Engineer: What is the target, and where is its site?

Analyst: It is a glucitol operon repressor from a bioreactor metagenome, possibly just one domain. The site spans its N-terminus, a sheet with hydrophobic side chains, and neighbouring helices. All structures and binding outcomes here are computed, not measured.

Engineer: The target sequence is: MTNSIPLMQRLSSISDIEIIATGGMLRKNTMAFSGPLSEAVLSRVHVDKAFIGTNGLDLEAGLTTPNVVEAATKQKMISVANKVYVMVDPSKIGLISFARFGEITDIDACITSNGITQEQRTAFENKHIQLVIAD

The starting 81-residue minibinder is: SRRRVLFLSADGLDFFKDMTPEERASESRNMAFKLLDLIAEEEGIPPSDDEVKAVAVDFALSFGRDPDEVLAEVEEWRRRR

Here is the predicted structure of the unmutated complex.
């Protein structure tokens, strides 16, 4: 299942995987769907694993984004998934944007690159959040 | 094939846009490998062929890379396992 037009297009050409599109309102800056119609489709399904990005990850304030429509859609993605994997650039750790879409306890693993500091790594360990560092 | 339902967003592109081509190649490959290893550890079985392809394409698009290149890298990595 995906909300990304480029992902739908590419996977359809290389795999026998069944593709389910969320549909909804297209955000041209991301080429992905969001909004109440996307949420309505998401509400009808359960997914085994969700792989999502974030604009901000703060160990106290949670997962945040500047756009409230995107936040509502991402909150729905989290709510219908058995496992939630969050991808975040180290520069976004400790950042808090306007709209919250998830709590730290919603995260099964956080995947980031090797630019993370030792202080940040220790803080994740103290919160018992699985941290996966690429490289 | 075993049926699993993944949600993929490919929403990392602007997140990593300041990387050099070499950095994007290394990061996309390494993150895809780490995620696939994590899934295998949690499930107790290797990821399916479709799961590998889906993750590879998702990270390729997230990092602004050619999906064919990332797919080839992930296939080589899987063979070495």
């Amino acid at each position: 299942m995906t909300n990304s037009i480029p992902l739908m297009q590419r996977l359809s050409s290389i795999s026998d995987i069944e593709i389910i599109a969320t549909g909804g309102m297209l955000r041209k800056n991301t080429m992905a769907f969001s909004g109440p119609l996307s949420e309505a489709v998401l509400s009808r399904v359960h997914v085994d694993k969700a792989f999502i990005g974030t604009n901000g990850l703060d160990l106290e304030a949670g997962l945040t984004t500047p756009n409230v429509v995107e936040a509502a859609t991402k909150q729905k993605m989290i709510s219908v998934a058995n496992k939630v994997y969050v991808m975040v650039d180290p520069s976004k750790i400790g950042l808090i944007s306007f709209a919250r879409f998830g709590e730290i306890t919603d995260i099964d693993a956080c995947i980031t690159s090797n630019g993370i500091t030792q202080e940040q790594r220790t803080a994740f360990e103290n919160k018992h959040i699985q941290l996966v560092i690429a490289d | 094939s075993r049926r699993r339902v993944l949600f993929l967003s490919a929403d990392g592109l602007d997140f990593f846009k300041d990387m050099t081509p070499e950095e994007r190649a290394s990061e996309s490959r390494n993150m895809a490998f780490k995620l696939l290893d994590l899934i295998a550890e949690e499930e107790g079985i290797p990821p399916s062929d479709d799961e590998v392809k889906a993750v590879a394409v998702d990270f390729a698009l997230s990092f602004g890379r050619d999906p064919d290149e990332v797919l080839a890298e992930v296939e080589e990595w899987r063979r070495r396992r």

Changes are always to the binder. How do serine 9 to phenylalanine, alanine 10 to serine and glutamate 43 to aspartate affect affinity?

Analyst: No discernible effect is predicted, so the start remains the incumbent. Phe9 trades a hydrogen bond to target Phe51's backbone for contact with target Ser4, while Ser10 bonds to target Lys74. Asp43 keeps the salt bridge to target Lys49.

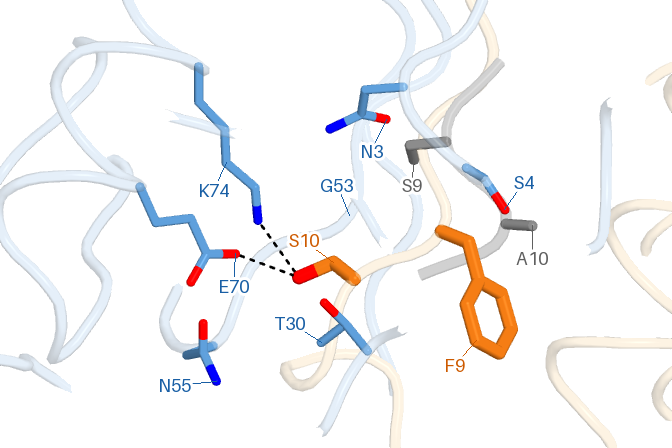
Serine 9 to phenylalanine and alanine 10 to serine near target Ser4 and Lys74, with old side chains gray, new ones orange and target residues blue. Dashes in these pictures mark polar contacts in a single prediction; the text goes by what most predictions agree on, which may be fewer bonds.

Engineer: Is binding stronger or weaker with leucine 6 to glutamate, phenylalanine 15 to glutamine and lysine 53 to valine?

Analyst: Weaker, by prediction. Strand residue Glu6 loses its backbone pairing with target Met1, and Val53 cannot make lysine's hydrogen bond to target Ile14. Gln15's new bond to target Asp89 apparently cannot compensate.

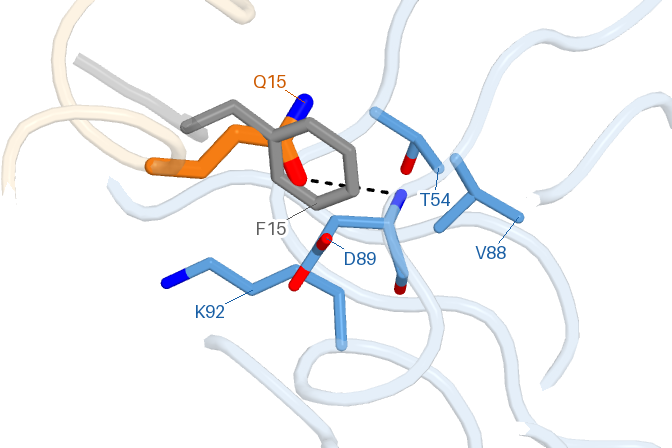
Phenylalanine 15 to glutamine near target Val88, Asp89 and Lys92.

Engineer: Is affinity lost with phenylalanine 7 to histidine, leucine 35 to phenylalanine and leucine 38 to isoleucine?

Analyst: No, predicted affinity is preserved, and the incumbent stays. His7 touches less of the target but keeps its backbone bonds to target Lys49 and Phe51. Both helix replacements remain hydrophobic and meet target Ile111.

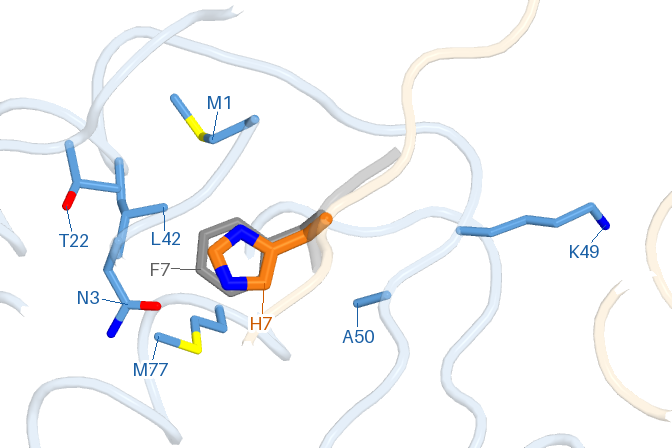
Phenylalanine 7 to histidine near target Leu42, Ala50 and Met77.

Engineer: Evaluate valine 5 to glycine, isoleucine 39 to lysine and aspartate 68 to serine.

Analyst: Predicted affinity falls sharply, with no reliable placement. Ile39 lay against target Lys49 and Phe51, where positive charge seems unwelcome. Glycine may also loosen the backbone pairing, and serine cannot keep the salt bridge to target Arg10.

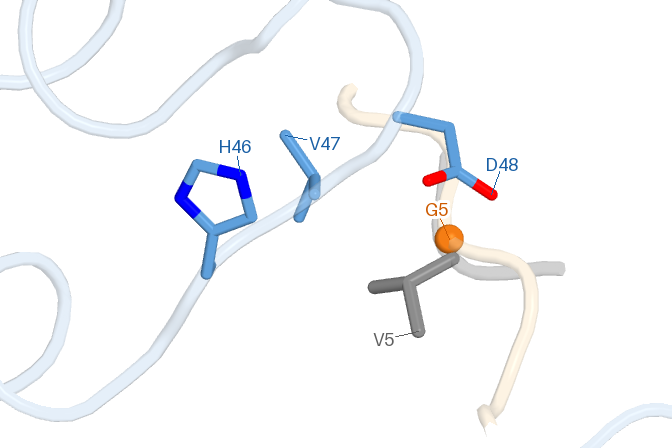
Valine 5 to glycine near target Val47 and Asp48.

Engineer: Stronger or weaker with serine 9 to phenylalanine, phenylalanine 15 to valine and lysine 53 to leucine?

Analyst: Stronger in the model, so this becomes the incumbent. Leu53 replaces a hydrogen bond with hydrophobic contact at target Ile14, Val15 stays against target Asp89, and Phe9 only grazes target Lys74. No change can be credited alone.

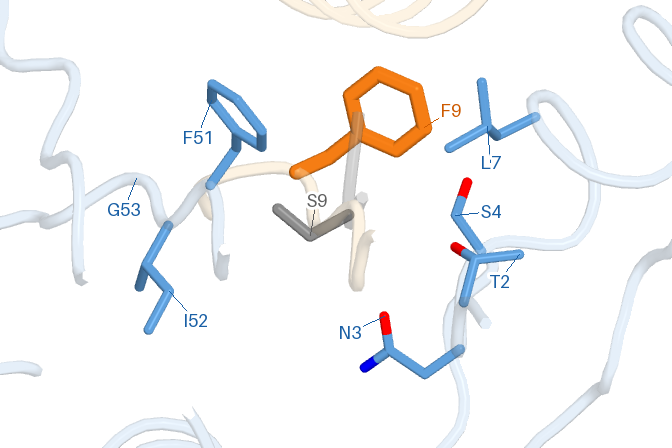
Serine 9 to phenylalanine near target Ser4, Leu7 and Phe51.

Engineer: Do aspartate 11 to glutamine, asparagine 30 to methionine and lysine 34 to tryptophan cost affinity?

Analyst: Yes, the predicted loss is large, and the pose becomes uncertain. Removing Asp11's charge near target Glu70 might relieve repulsion, but tryptophan cannot replace Lys34's salt bridge to target Asp135, which Asn30 also touched.

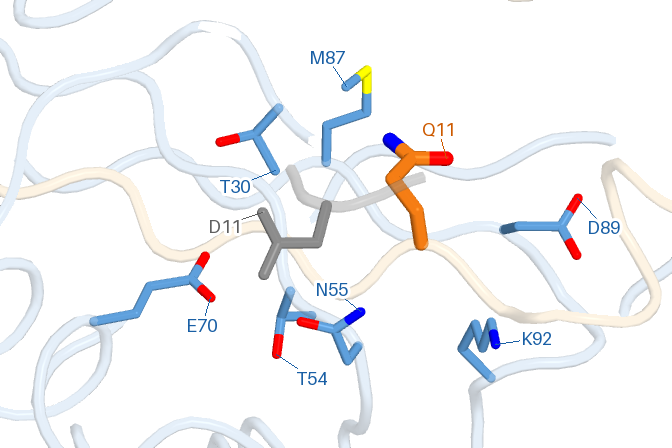
Aspartate 11 to glutamine, overlaid on the earlier pose, near target Glu70.

Engineer: What is the effect of asparagine 30 to alanine, leucine 35 to tyrosine and leucine 61 to phenylalanine?

Analyst: Computed affinity drops steeply. Ala30 meets target Ala134 instead of Asp135, and both aromatics keep their predecessors' partners. Binder Ile39 loses target Phe51, perhaps through crowding by Tyr35, but the contacts hardly explain so large a drop.

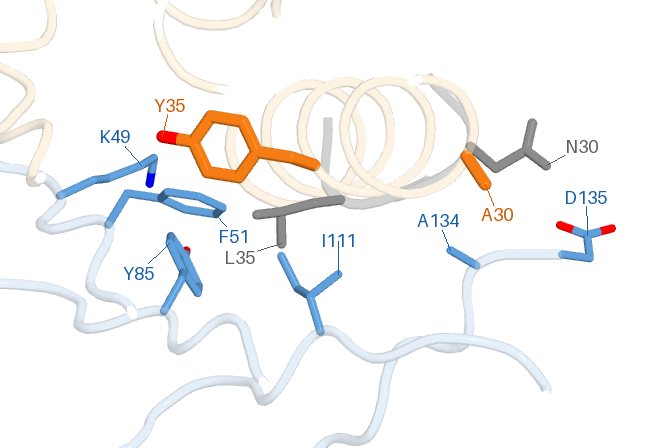
Leucine 35 to tyrosine and asparagine 30 to alanine near target Phe51, Tyr85 and Asp135.

Engineer: Stronger or weaker with isoleucine 39 to valine, glutamate 51 to aspartate, leucine 53 to arginine and valine 57 to isoleucine?

Analyst: Much weaker by prediction, without a dependable pose. Arginine puts charge where leucine met target Ile14. The other changes look conservative, but could disturb the fit at target Phe51, Lys49 and Leu11.

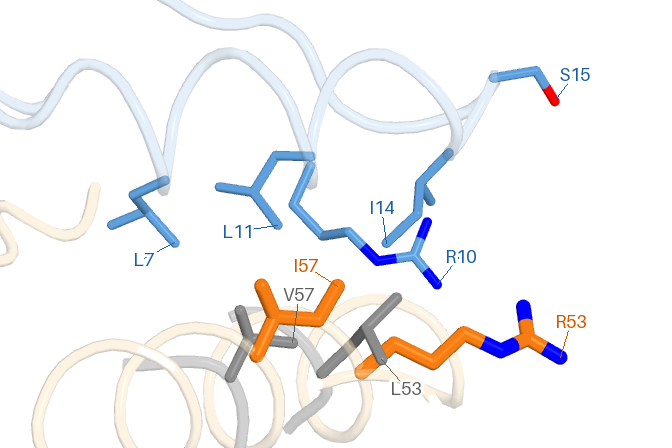
Valine 57 to isoleucine and leucine 53 to arginine near target Leu11 and Ile14.

Engineer: Is affinity lost with valine 5 to arginine, alanine 10 to serine, valine 15 to methionine and glutamate 43 to aspartate?

Analyst: No, it gains predicted affinity and becomes the incumbent. Arg5 meets the acidic target Asp48, Met15 reaches target Val88, and Asp43 keeps its salt bridge. Ser10, where alanine had no steady partner, bonds to the backbone of target Phe51 and Gly53. The strand sits one residue out of its starting register, so binder Leu8 occupies Phe7's original pocket.

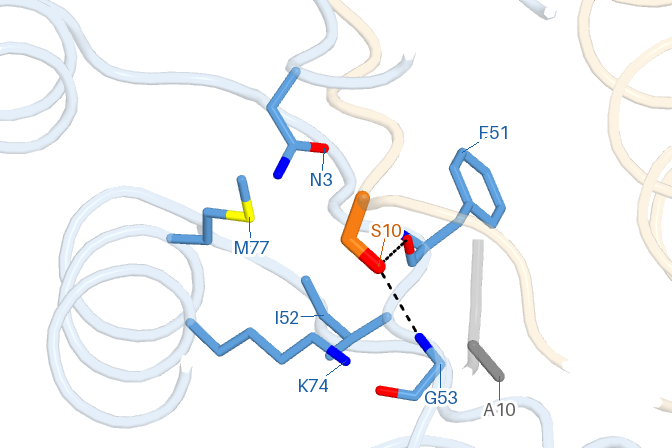
Alanine 10 to serine near target Phe51 and Gly53, with the earlier binder overlaid on the variant's pose.

Engineer: Evaluate arginine 4 to glutamine, glutamate 27 to methionine, aspartate 50 to glutamate and aspartate 58 to proline.

Analyst: Expected affinity decreases greatly, although Met27 gains contact with target Asp135. Pro58 still touches target Leu7, but proline lacks a backbone hydrogen-bond donor and may distort the second helix. Binder Ile39 also loses target Phe51 and Tyr85.

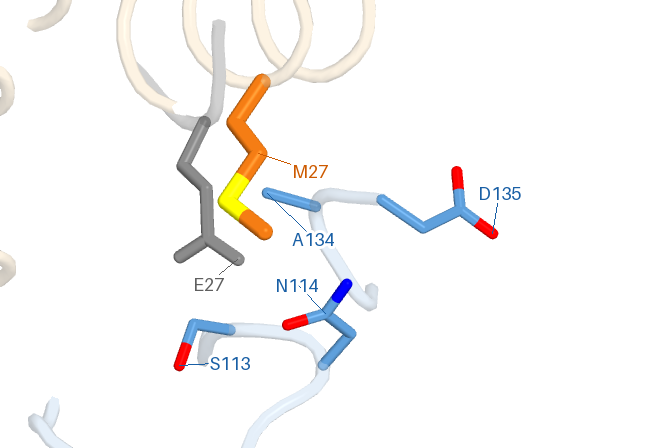
Glutamate 27 to methionine near target Ala134 and Asp135.

Engineer: Stronger or weaker with leucine 38 to glycine, phenylalanine 59 to tyrosine and aspartate 68 to asparagine?

Analyst: Weaker in the model. Each gives something up: Gly38 loses target Gln130, Tyr59 loses target Ile111, and neutral Asn68 reduces the salt bridge with target Arg10 to a hydrogen bond.

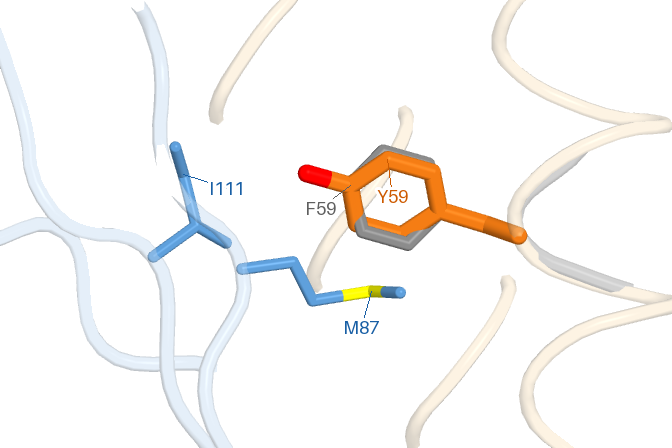
Phenylalanine 59 to tyrosine near target Met87 and Ile111.

Engineer: Do phenylalanine 9 to asparagine, serine 10 to leucine and methionine 15 to tyrosine cost affinity?

Analyst: Yes, predicted affinity is lost, and the pose shifts. Asn9 gives up hydrophobic contact with target Leu7, Leu10 loses serine's bonds along the target strand, and Tyr15 finds no steady partner. The strand appears to slip back toward its starting register.

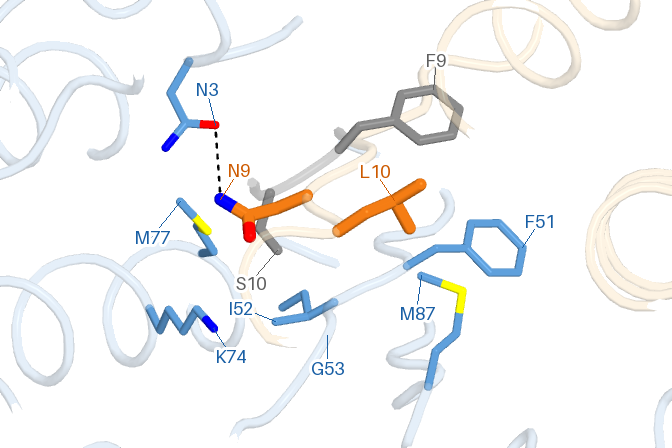
Phenylalanine 9 to asparagine and serine 10 to leucine near target Phe51, Gly53 and Met87.

Engineer: What follows from phenylalanine 7 to tryptophan, leucine 8 to phenylalanine and aspartate 43 to phenylalanine?

Analyst: A large decrease in computed affinity. Trp7 keeps its partners and Phe8 touches more of the target, but Phe43 forfeits the salt bridge to target Lys49. That loss, or crowding along the strand, may outweigh the added contact.

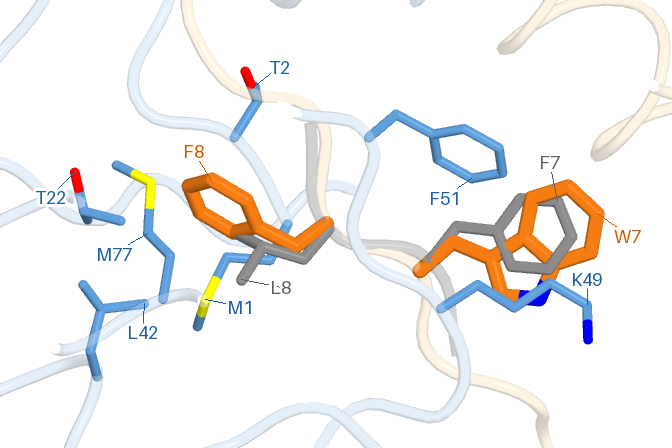
Leucine 8 to phenylalanine and phenylalanine 7 to tryptophan near target Leu42, Phe51 and Met77.

Engineer: Stronger or weaker with leucine 6 to glutamate, phenylalanine 9 to histidine and lysine 34 to tryptophan?

Analyst: Far weaker, by prediction. Glu6 and His9 keep their contacts, but put polar groups against target Val47 and Leu7, which probably suits them poorly. Trp34 loses lysine's bond to target Ile133's backbone.

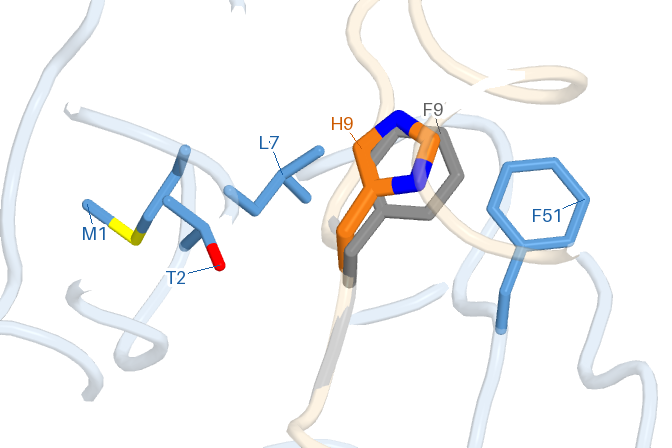
Phenylalanine 9 to histidine near target Leu7 and Phe51.

Engineer: Is affinity lost with serine 10 to asparagine, glutamate 27 to serine and isoleucine 39 to arginine?

Analyst: Yes, heavily in the model, with no trustworthy pose. Glu27 had little contact to lose. Asparagine may not fit serine's place beside target Ile52, and arginine brings positive charge toward target Lys49 and Phe51.

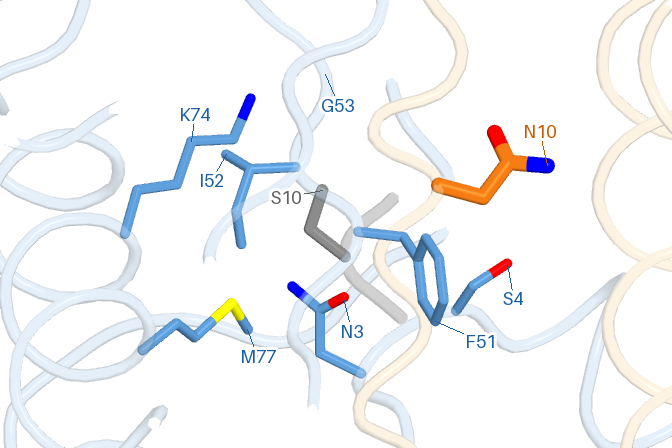
Serine 10 to asparagine, overlaid on the earlier pose, near target Phe51, Ile52 and Gly53.

Engineer: Evaluate glycine 12 to leucine, aspartate 58 to alanine and tryptophan 77 to tyrosine.

Analyst: Predicted affinity increases, making this the incumbent. Leu12 reaches target Met87, where glycine had no steady contact, and helix-friendly Ala58 removes a charge beside target Leu7. Both plausibly suit these hydrophobic partners. Position 77 makes no lasting contact before or after.

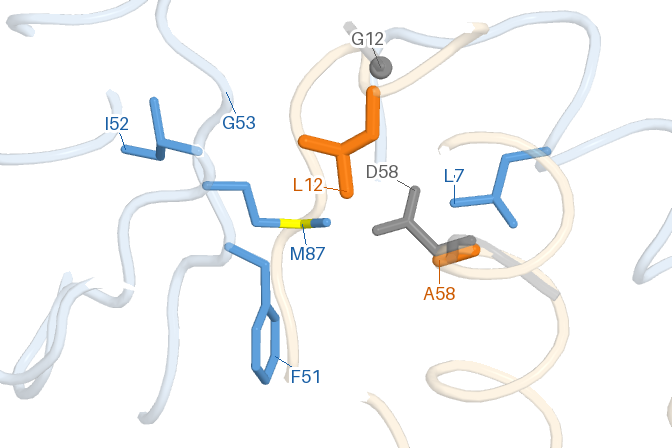
Glycine 12 to leucine and aspartate 58 to alanine near target Met87 and Leu7.

Engineer: Stronger or weaker with phenylalanine 7 to tyrosine, leucine 8 to valine, leucine 13 to phenylalanine and alanine 58 to glycine?

Analyst: Much weaker, as computed. Tyr7 keeps its partners, but the shorter Val8 no longer reaches target Leu42, Phe13 loses target Pro6, and Gly58 only brushes target Leu7. Hydrophobic contact thins in several places at once.

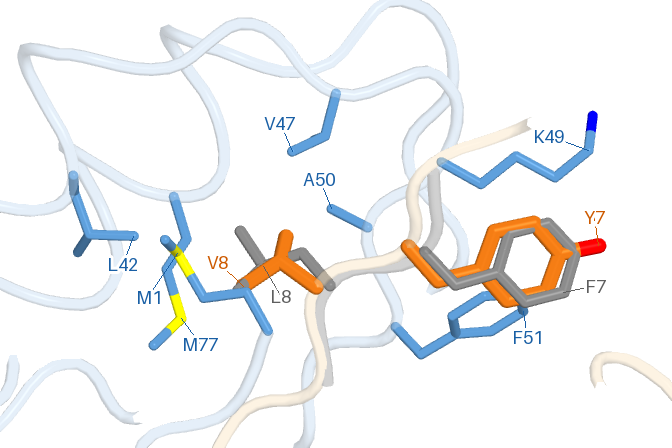
Leucine 8 to valine and phenylalanine 7 to tyrosine near target Leu42, Phe51 and Met77.

Engineer: Which design is best overall?

Analyst: The incumbent, predicted to bind far better than the start, with a confidently modelled interface. It carries Arg5, Phe9, Ser10, Leu12, Met15, Asp43, Leu53, Ala58 and Tyr77.

Its sequence is: SRRRRLFLFSDLLDMFKDMTPEERASESRNMAFKLLDLIAEEDGIPPSDDEVLAVAVAFALSFGRDPDEVLAEVEEYRRRR

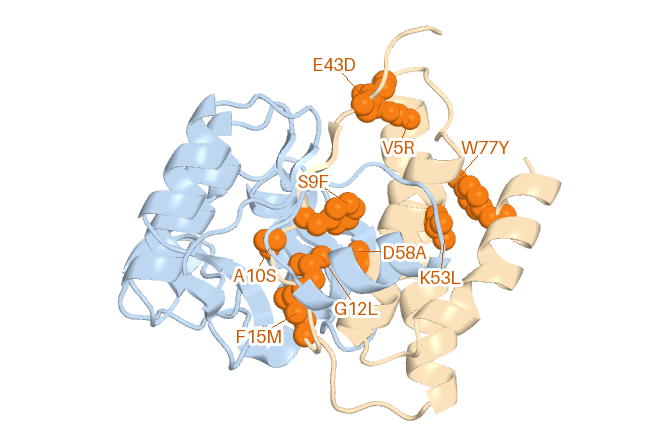
The final complex, with the target pale blue, the binder pale orange and side chains that differ from the start as orange spheres.

Engineer: What does this target want from a binder?

Analyst: The predictions favor backbone pairing from binder residues 6 to 10 with the target's N-terminus and its stretch from Asp48 to Gly53. That segment carries hydrophobic side chains at 6 to 9, with Leu8 against target Leu42 and Met77, then a small hydrogen-bonding serine at 10.

They also favor hydrophobic binder residues around it: Leu12, Met15 and Phe59 at target Met87, Leu35 and Ile39 at target Phe51 and Tyr85, and Ala58 at target Leu7. At the rim, binder Lys34, Asp43 and Asp68 complement target Asp135, Lys49 and Arg10.

Designs fare worse in the predictions when they put charge at binder positions 6 or 39, bulk at 10, or glycine or proline in the contacting helices, or when they give up those salt bridges. Because the changes come in groups, each single-position lesson remains an inference.